User: What surface does my minibinder cover on its target, a putative transcriptional regulatory protein from Gammaproteobacteria?

Target: MTQYYFNGCIINQEIIFNANMNELRPLAGDGECISLNAPTARCLLLLLQNCGKVISRDEFLAAVWETRGVVVSQNTFYQNISLLRKSLVKAGLSEDIIITVRQKGFSVAPNTLVISSL

Starting binder: DEFIKEIRKAMESAIRRARKKGEKYAPFEFQTPGGKKFLLVNPLSDPDESPKEITEKAIKTLLKFIKILEKEQ

This is the structural model for those sequences.
Amino acid sequence: MTQYYFNGCIINQEIIFNANMNELRPLAGDGECISLNAPTARCLLLLLQNCGKVISRDEFLAAVWETRGVVVSQNTFYQNISLLRKSLVKAGLSEDIIITVRQKGFSVAPNTLVISSL
Amino acid sequence: DEFIKEIRKAMESAIRRARKKGEKYAPFEFQTPGGKKFLLVNPLSDPDESPKEITEKAIKTLLKFIKILEKEQ
């Protein structure tokens, strides 16, 4: 698994993710600036660091929670994914970039352009 | 200007290589003269989109992103 530490990124010419502040911001227009709680922001970061790969639930649990000594339920994980999707739309994203790959996990949608500031 | 021309050429080449290998994404990393580093992950999902078209879309987005980052300083 390749890990990139980045300060922020622009997604599909629509929103900016500030990884230092855990914030989503619209690029232009009438979207809202949205603060993500830390585990939700880490889920987004993991997805964006692994474009083209399917990330399993167990991989999210390990990378986002267990590395910090925290054990959470599967329901907590799915709630974080749901909240992430809602937050992206609220910030101005026109299409869902998080696709569910049945029985395998989640990935970034294949037509997603991500540019990261490292 | 000359830096952007170099980036455009290099990115197009990276896209051609990734497509030839059958990759679904073409990552491209570079550093500006000012020392700032960027990673672009170009999707290759549309087979009808030429490497030049993919590159131009990415460069347009990059320039917008850079402009926004400069204003925040």
């Amino acid at each position: 698994m390749t890990q990139y530490y980045f300060n922020g990124c622009i997604i599909n010419q629509e929103i900016i993710f500030n990884a230092n502040m855990n914030e989503l911001r619209p690029l232009a227009g009438d979207g809202e600036c949205i603060s993500l709680n830390a585990p939700t922001a880490r889920c987004l970061l993991l997805l964006l660091q692994n474009c083209g790969k399917v990330i399993s639930r167990d991989e999210f649990l390990a990378a986002v929670w267990e590395t910090r000594g925290v054990v959470v339920s599967q329901n907590t994980f799915y709630q974080n994914i749901s909240l992430l999707r809602k937050s992206l739309v609220k910030a101005g994203l026109s299409e869902d970039i998080i696709i569910t790959v049945r029985q395998k996990g989640f990935s970034v949608a294949p037509n997603t352009l991500v540019i990261s500031s490292l | 200007d000359e830096f952007i021309k170099e980036i455009r050429k290099a990115m197009e080449s990276a896209i051609r290589r990734a497509r030839k290998k059958g990759e679904k994404y073409a990552p491209f990393e570079f550093q500006t003269p000012g020392g700032k580093k960027f990673l672009l992950v170009n999707p290759l999902s549309d087979p009808d989109e030429s490497p030049k078209e993919i590159t131009e879309k990415a460069i347009k987005t990059l320039l917008k992103f850079i402009k926004i980052l400069e204003k925040e300083q």

Advisor: It covers the edge of the target's last strand and the neighbouring strands and loops. The binder's second strand pairs with target Val114, Ser116 and Leu118, while its second helix lies across target Ile10 and Ile115. Every structure and change in binding here is computed, not measured.

User: Binder Val41 pairs with target Val114 and touches target Cys51; binder Ala58 grazes target Leu113 and Ile115. Is binding lower or higher with methionine in place of Val41 and tryptophan in place of Ala58?

Advisor: Neither; it is predicted to be essentially the same. Methionine keeps valine's contacts and tryptophan rests against target Leu113, but binder Thr61 loses its hydrogen bond to target Gln13. Gains and losses may cancel.

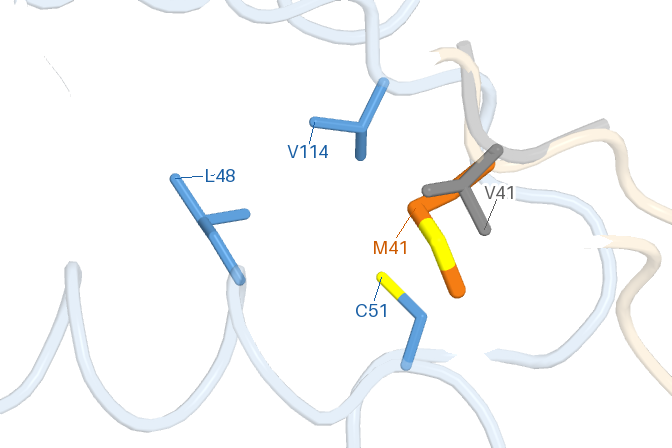
Methionine (orange) in place of Val41 (gray), with target Leu48, Cys51 and Val114 (blue). Throughout, dashed lines are the polar contacts of just the one model drawn; the text follows the consensus of the predictions, so the two can differ.

User: Besides that hydrogen bond, binder Thr61 touches target Ile10, Leu113 and Ile115. How does a variant with leucine in place of Thr61 and phenylalanine in place of Ala58 fare?

Advisor: Far worse, by prediction. Phenylalanine meets target Leu113, while leucine touches only target Gln13. Losing threonine's hydroxyl and compact fit may matter, though neither edit is isolated.

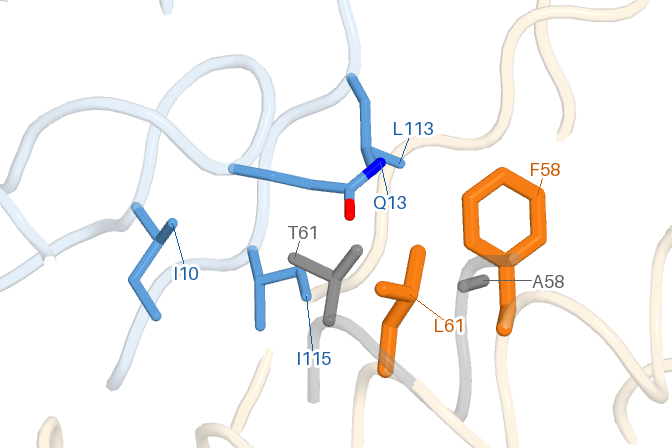
Leucine in place of Thr61 and phenylalanine in place of Ala58, with target Gln13 and Leu113.

User: Binder Lys37 pairs with target Leu118, and binder Phe65 nestles among target Ile10, Ile16 and Ile115. Is binding tighter or looser with phenylalanine in place of Lys37 and isoleucine in place of Phe65?

Advisor: Much looser, as modelled, and the binder cannot be placed reliably. Isoleucine may fill that hydrophobic patch less well than a ring.

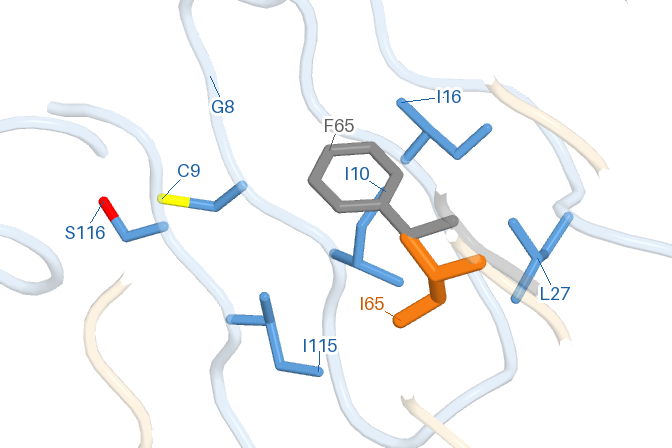
Isoleucine in place of Phe65, with target Ile10, Ile16 and Ile115.

User: Binder Leu40 touches target Ile115, and binder Pro43 lies along target Asn111 to Leu113. Is binding lower or higher with tryptophan in place of Leu40 and leucine in place of Pro43?

Advisor: Predicted binding is lower. Tryptophan adds contact with target Leu113, but leucine shifts to target Val108 and Pro110. It may displace binder Tyr25, which loses its hold on target Ala109 and Pro110.

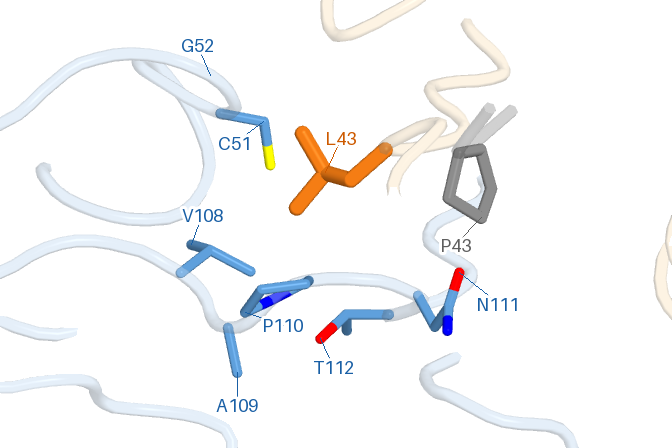
Leucine in place of Pro43, with target Val108, Pro110 and Asn111.

User: Binder Tyr25 touches target Cys51, Gly52 and Pro110 and hydrogen-bonds to target Ala109's backbone. How does phenylalanine in place of Tyr25 fare, with arginine in place of the strand-pairing Val41?

Advisor: About equally, in the prediction. Phenylalanine keeps the packing without the hydrogen bond, and arginine adds a bond to target Gln49's backbone. Either the hydroxyl is dispensable or arginine perhaps compensates.

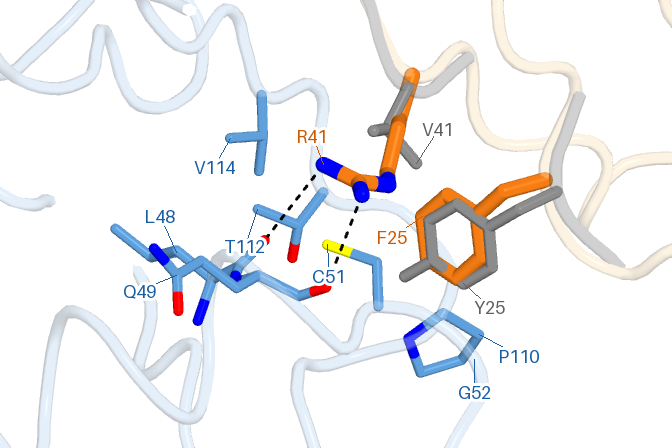
Phenylalanine in place of Tyr25 and arginine in place of Val41, with target Gln49, Cys51 and Pro110.

User: Binder Glu29 and Leu39 both touch target Leu118, and the leucine pairs with target Ser116. Is binding tighter or looser with proline in place of Glu29 and tyrosine in place of Leu39?

Advisor: It is computed to be far looser. Tyrosine keeps the pairing, but both positions let go of target Leu118. Proline, lacking a backbone amide hydrogen, may also disturb the binder's first strand.

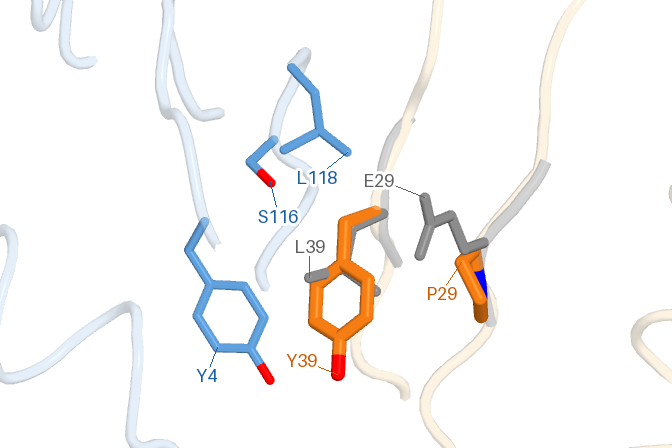
Tyrosine in place of Leu39 and proline in place of Glu29, with target Ser116 and Leu118.

User: Binder Phe38 leans on target Ser117. How does valine in place of Phe38 fare, with serine in place of Glu29?

Advisor: Far worse in the prediction, which yields no trustworthy complex. The large ring may help support the pairing strand, but either edit could be responsible.

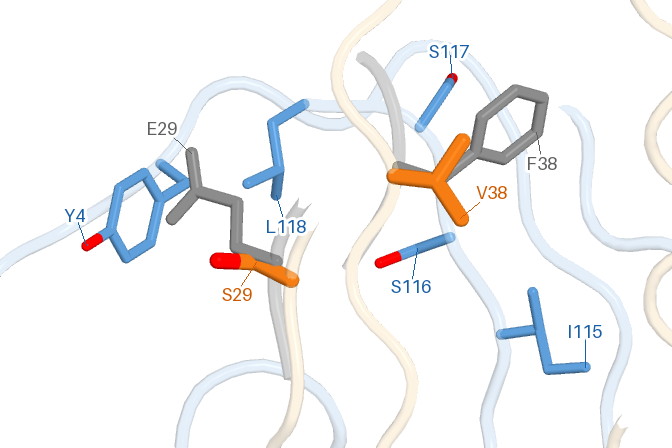
Valine in place of Phe38 and serine in place of Glu29, with target Ser117 and Leu118.

User: Binder Pro27, in the first strand, has no lasting target contact. Is binding tighter or looser with glutamate in place of Pro27 and, beside target Leu118, arginine in place of Lys37?

Advisor: Tighter, as predicted, making this the best design so far. Arginine keeps lysine's contacts and glutamate gains none, so contacts don't explain it. Removing proline may steady the sheet.

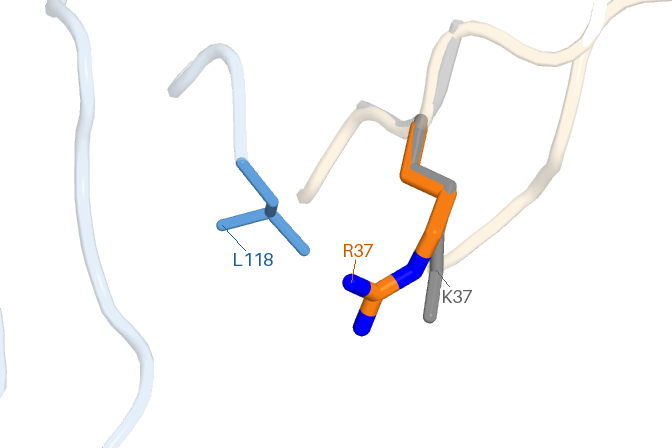
Arginine in place of Lys37, with target Leu118.

User: Building on that, is binding lower or higher with glutamate in place of Arg17, off the interface in the first helix, and tyrosine in place of Phe65 on the hydrophobic patch?

Advisor: Neither; modelled binding is about level, so neither edit stays. Tyrosine adds hydrogen bonds to the backbone of target Gly8 and Cys9. The cost of burying its hydroxyl, or the charge reversal, may offset them.

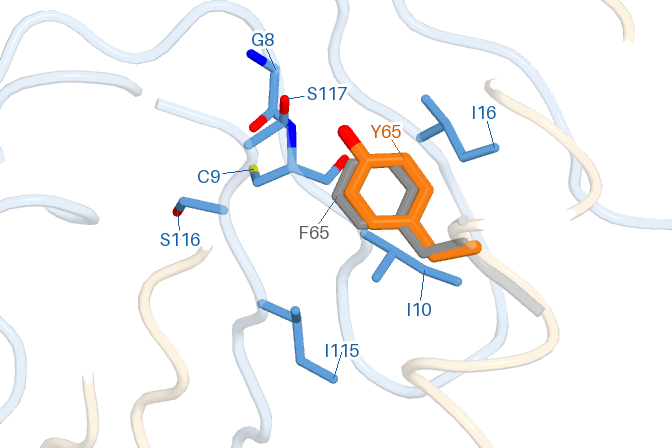
Tyrosine in place of Phe65, with target Gly8, Cys9 and Ile10.

User: Binder Tyr25 sits against target Pro110 and binder Leu40 against target Ile115, while binder Leu44 has no steady partner. How do isoleucine in place of Tyr25, isoleucine in place of Leu40 and alanine in place of Leu44 fare?

Advisor: Better, by prediction, and all three carry forward. Both isoleucines preserve the packing, though tyrosine's hydrogen bond goes. Binder Lys24 now reaches target Pro110, which binder Ser45 leaves, and binder Lys57 reaches target Gln13. Beta-branched residues suit strands, which may contribute.

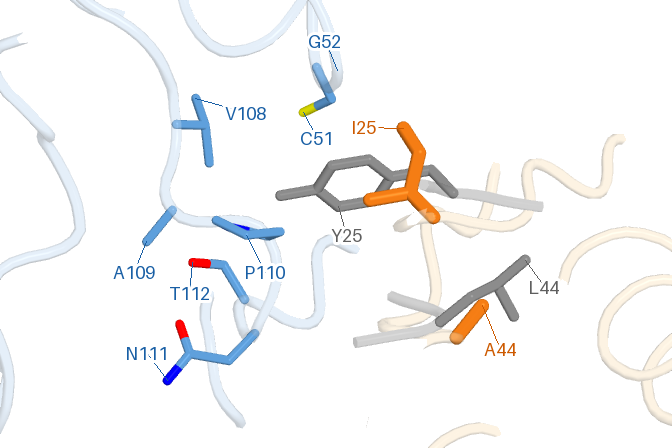
Isoleucine in place of Tyr25 and alanine in place of Leu44, with target Cys51, Gly52 and Pro110.

User: Binder Ala58 still only brushes the target, and binder Lys64 touches target Leu27. Is binding tighter or looser with leucine in place of each?

Advisor: It is expected to be much looser. The leucines meet target Leu113 and Leu27, but binder Ile25 loses target Gly52 and Pro110, suggesting the binder shifts. Bulk alone is a doubtful explanation, since the variant with tryptophan in place of Ala58 holds level.

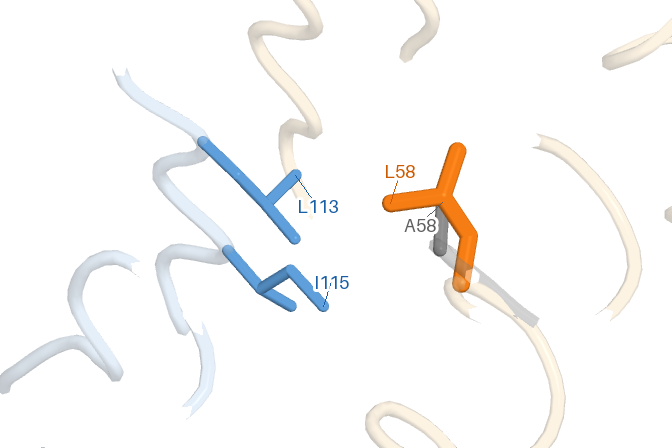
Leucine in place of Ala58, with target Leu113 and Ile115.

User: Binder Phe38 still touches target Ser117, and binder Thr61 bonds to target Gln13. Is binding lower or higher with glutamine in place of Phe38 and leucine in place of Thr61?

Advisor: Far lower, as computed, with no dependable structure to inspect. Both positions figure in earlier large losses, suggesting they matter, though always alongside another edit.

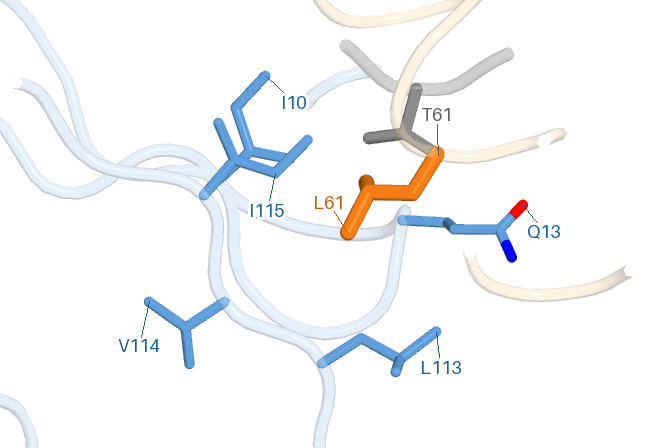
Leucine in place of Thr61, with target Ile10, Gln13 and Ile115.

User: Binder Glu29 and Arg37 both contact target Leu118. How does isoleucine in place of Glu29, with lysine in place of Arg37, fare against the best design so far?

Advisor: About equally in the prediction, so neither is kept. Isoleucine loses that contact, while lysine maintains the pairing. This hints that glutamate's contact is dispensable, and that replacing binder Pro27 drives the earlier gain.

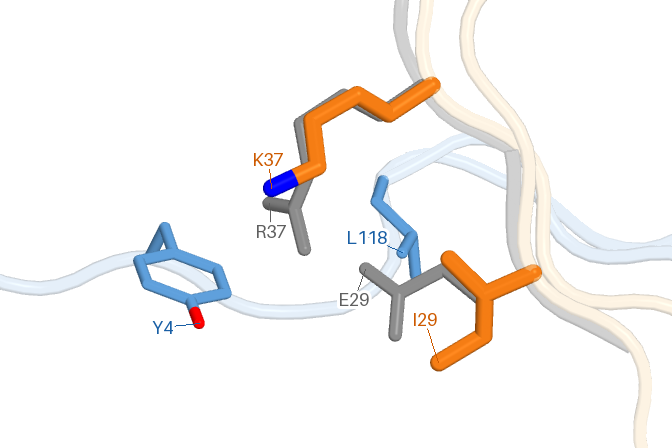
Lysine in place of Arg37 and isoleucine in place of Glu29, with target Tyr4 and Leu118.

User: Binder Lys24 touches target Pro110 from a loop, and binder Phe65 covers target Gly8 to Ile10. Is binding tighter or looser with leucine in place of Lys24 and tyrosine in place of Phe65?

Advisor: Predicted binding is tighter, and both edits stay. Leucine offers target Pro110 a nonpolar partner, and tyrosine again bonds to the backbone of target Gly8 and Cys9. Because the earlier tyrosine variant only holds level, leucine or the changed background may be important.

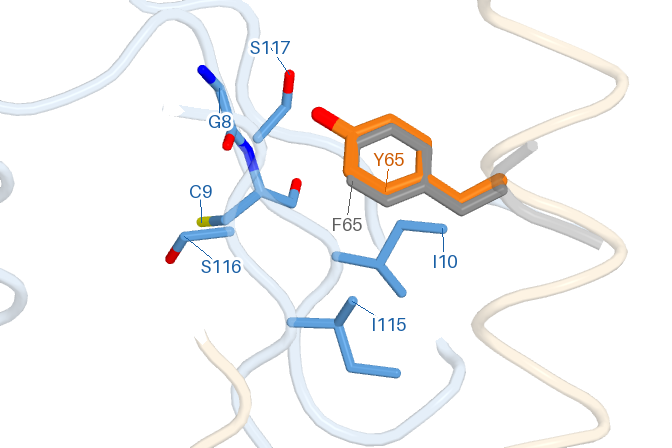
Tyrosine in place of Phe65, with target Gly8, Cys9 and Ile115.

User: Binder Ser45, in a loop, and Pro51, in the second helix, now have no stable target contacts. Is binding lower or higher with glycine in place of Ser45 and alanine in place of Pro51?

Advisor: Neither; computed binding hardly moves, and the edits are dropped. Both positions stay off the interface, which probably explains it.

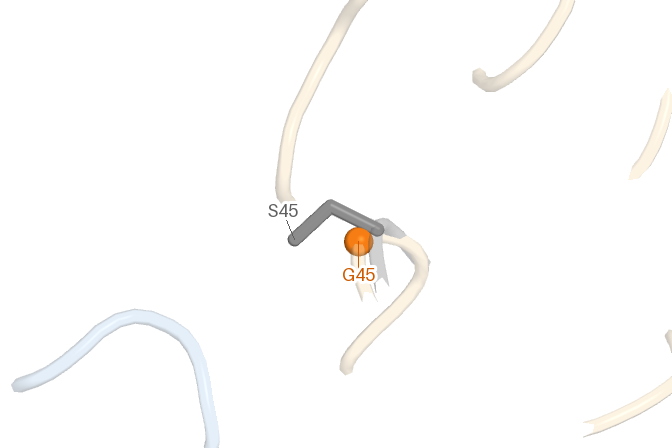
Glycine in place of Ser45, with no target residue near enough to draw.

User: Binder Ile25 touches target Cys51, Gly52 and Pro110, binder Asn42 grazes target Leu113, and binder Tyr65 bonds to the target's backbone. How do lysine in place of Ile25, glutamine in place of Asn42 and histidine in place of Tyr65 fare?

Advisor: Far worse, as modelled. Lysine gains hydrogen bonds to the backbone around target Pro110, and glutamine remains peripheral. Histidine loses tyrosine's bonds and its contact with target Ile115, touching only target Ile10 and Leu27. The smaller, more polar ring may suit this patch poorly.

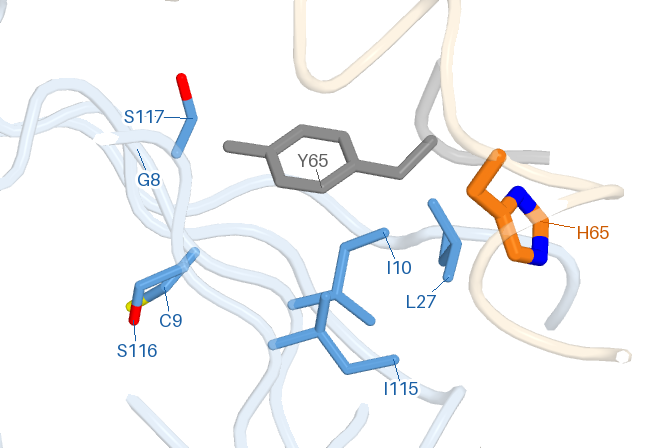
Histidine in place of Tyr65, with target Ile10, Leu27 and Ile115.

User: Which design is best overall?

Advisor: This one, predicted to bind far better than the start: DEFIKEIRKAMESAIRRARKKGELIAEFEFQTPGGKRFLIVNPASDPDESPKEITEKAIKTLLKYIKILEKEQ

It carries Leu24, Ile25, Glu27, Arg37, Ile40, Ala44 and Tyr65.

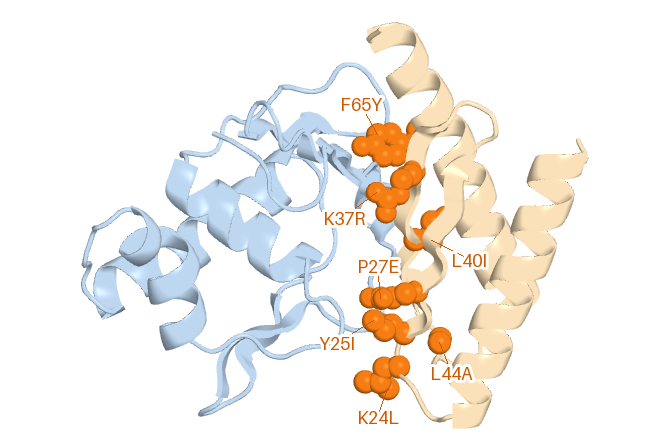
The final complex, with the target pale blue, the binder pale orange and changed side chains as orange spheres.

User: What does this target want from a binder?

Advisor: The predictions favor backbone pairing from binder positions 37, 39 and 41 to the target's last strand, supported by Phe38, Leu39, Ile40 and Pro43. They favor nonpolar side chains at binder positions 24 and 25 against target Pro110, a small hydrogen-bonding threonine at 61 beside target Gln13, and tyrosine or phenylalanine at 65 over target Ile10 and Ile115.

They lean against proline in the binder's first strand, valine or glutamine at 38, leucine at 43, 58 or 61, and isoleucine or histidine at 65. Since every variant combines edits, each single-position preference remains an inference.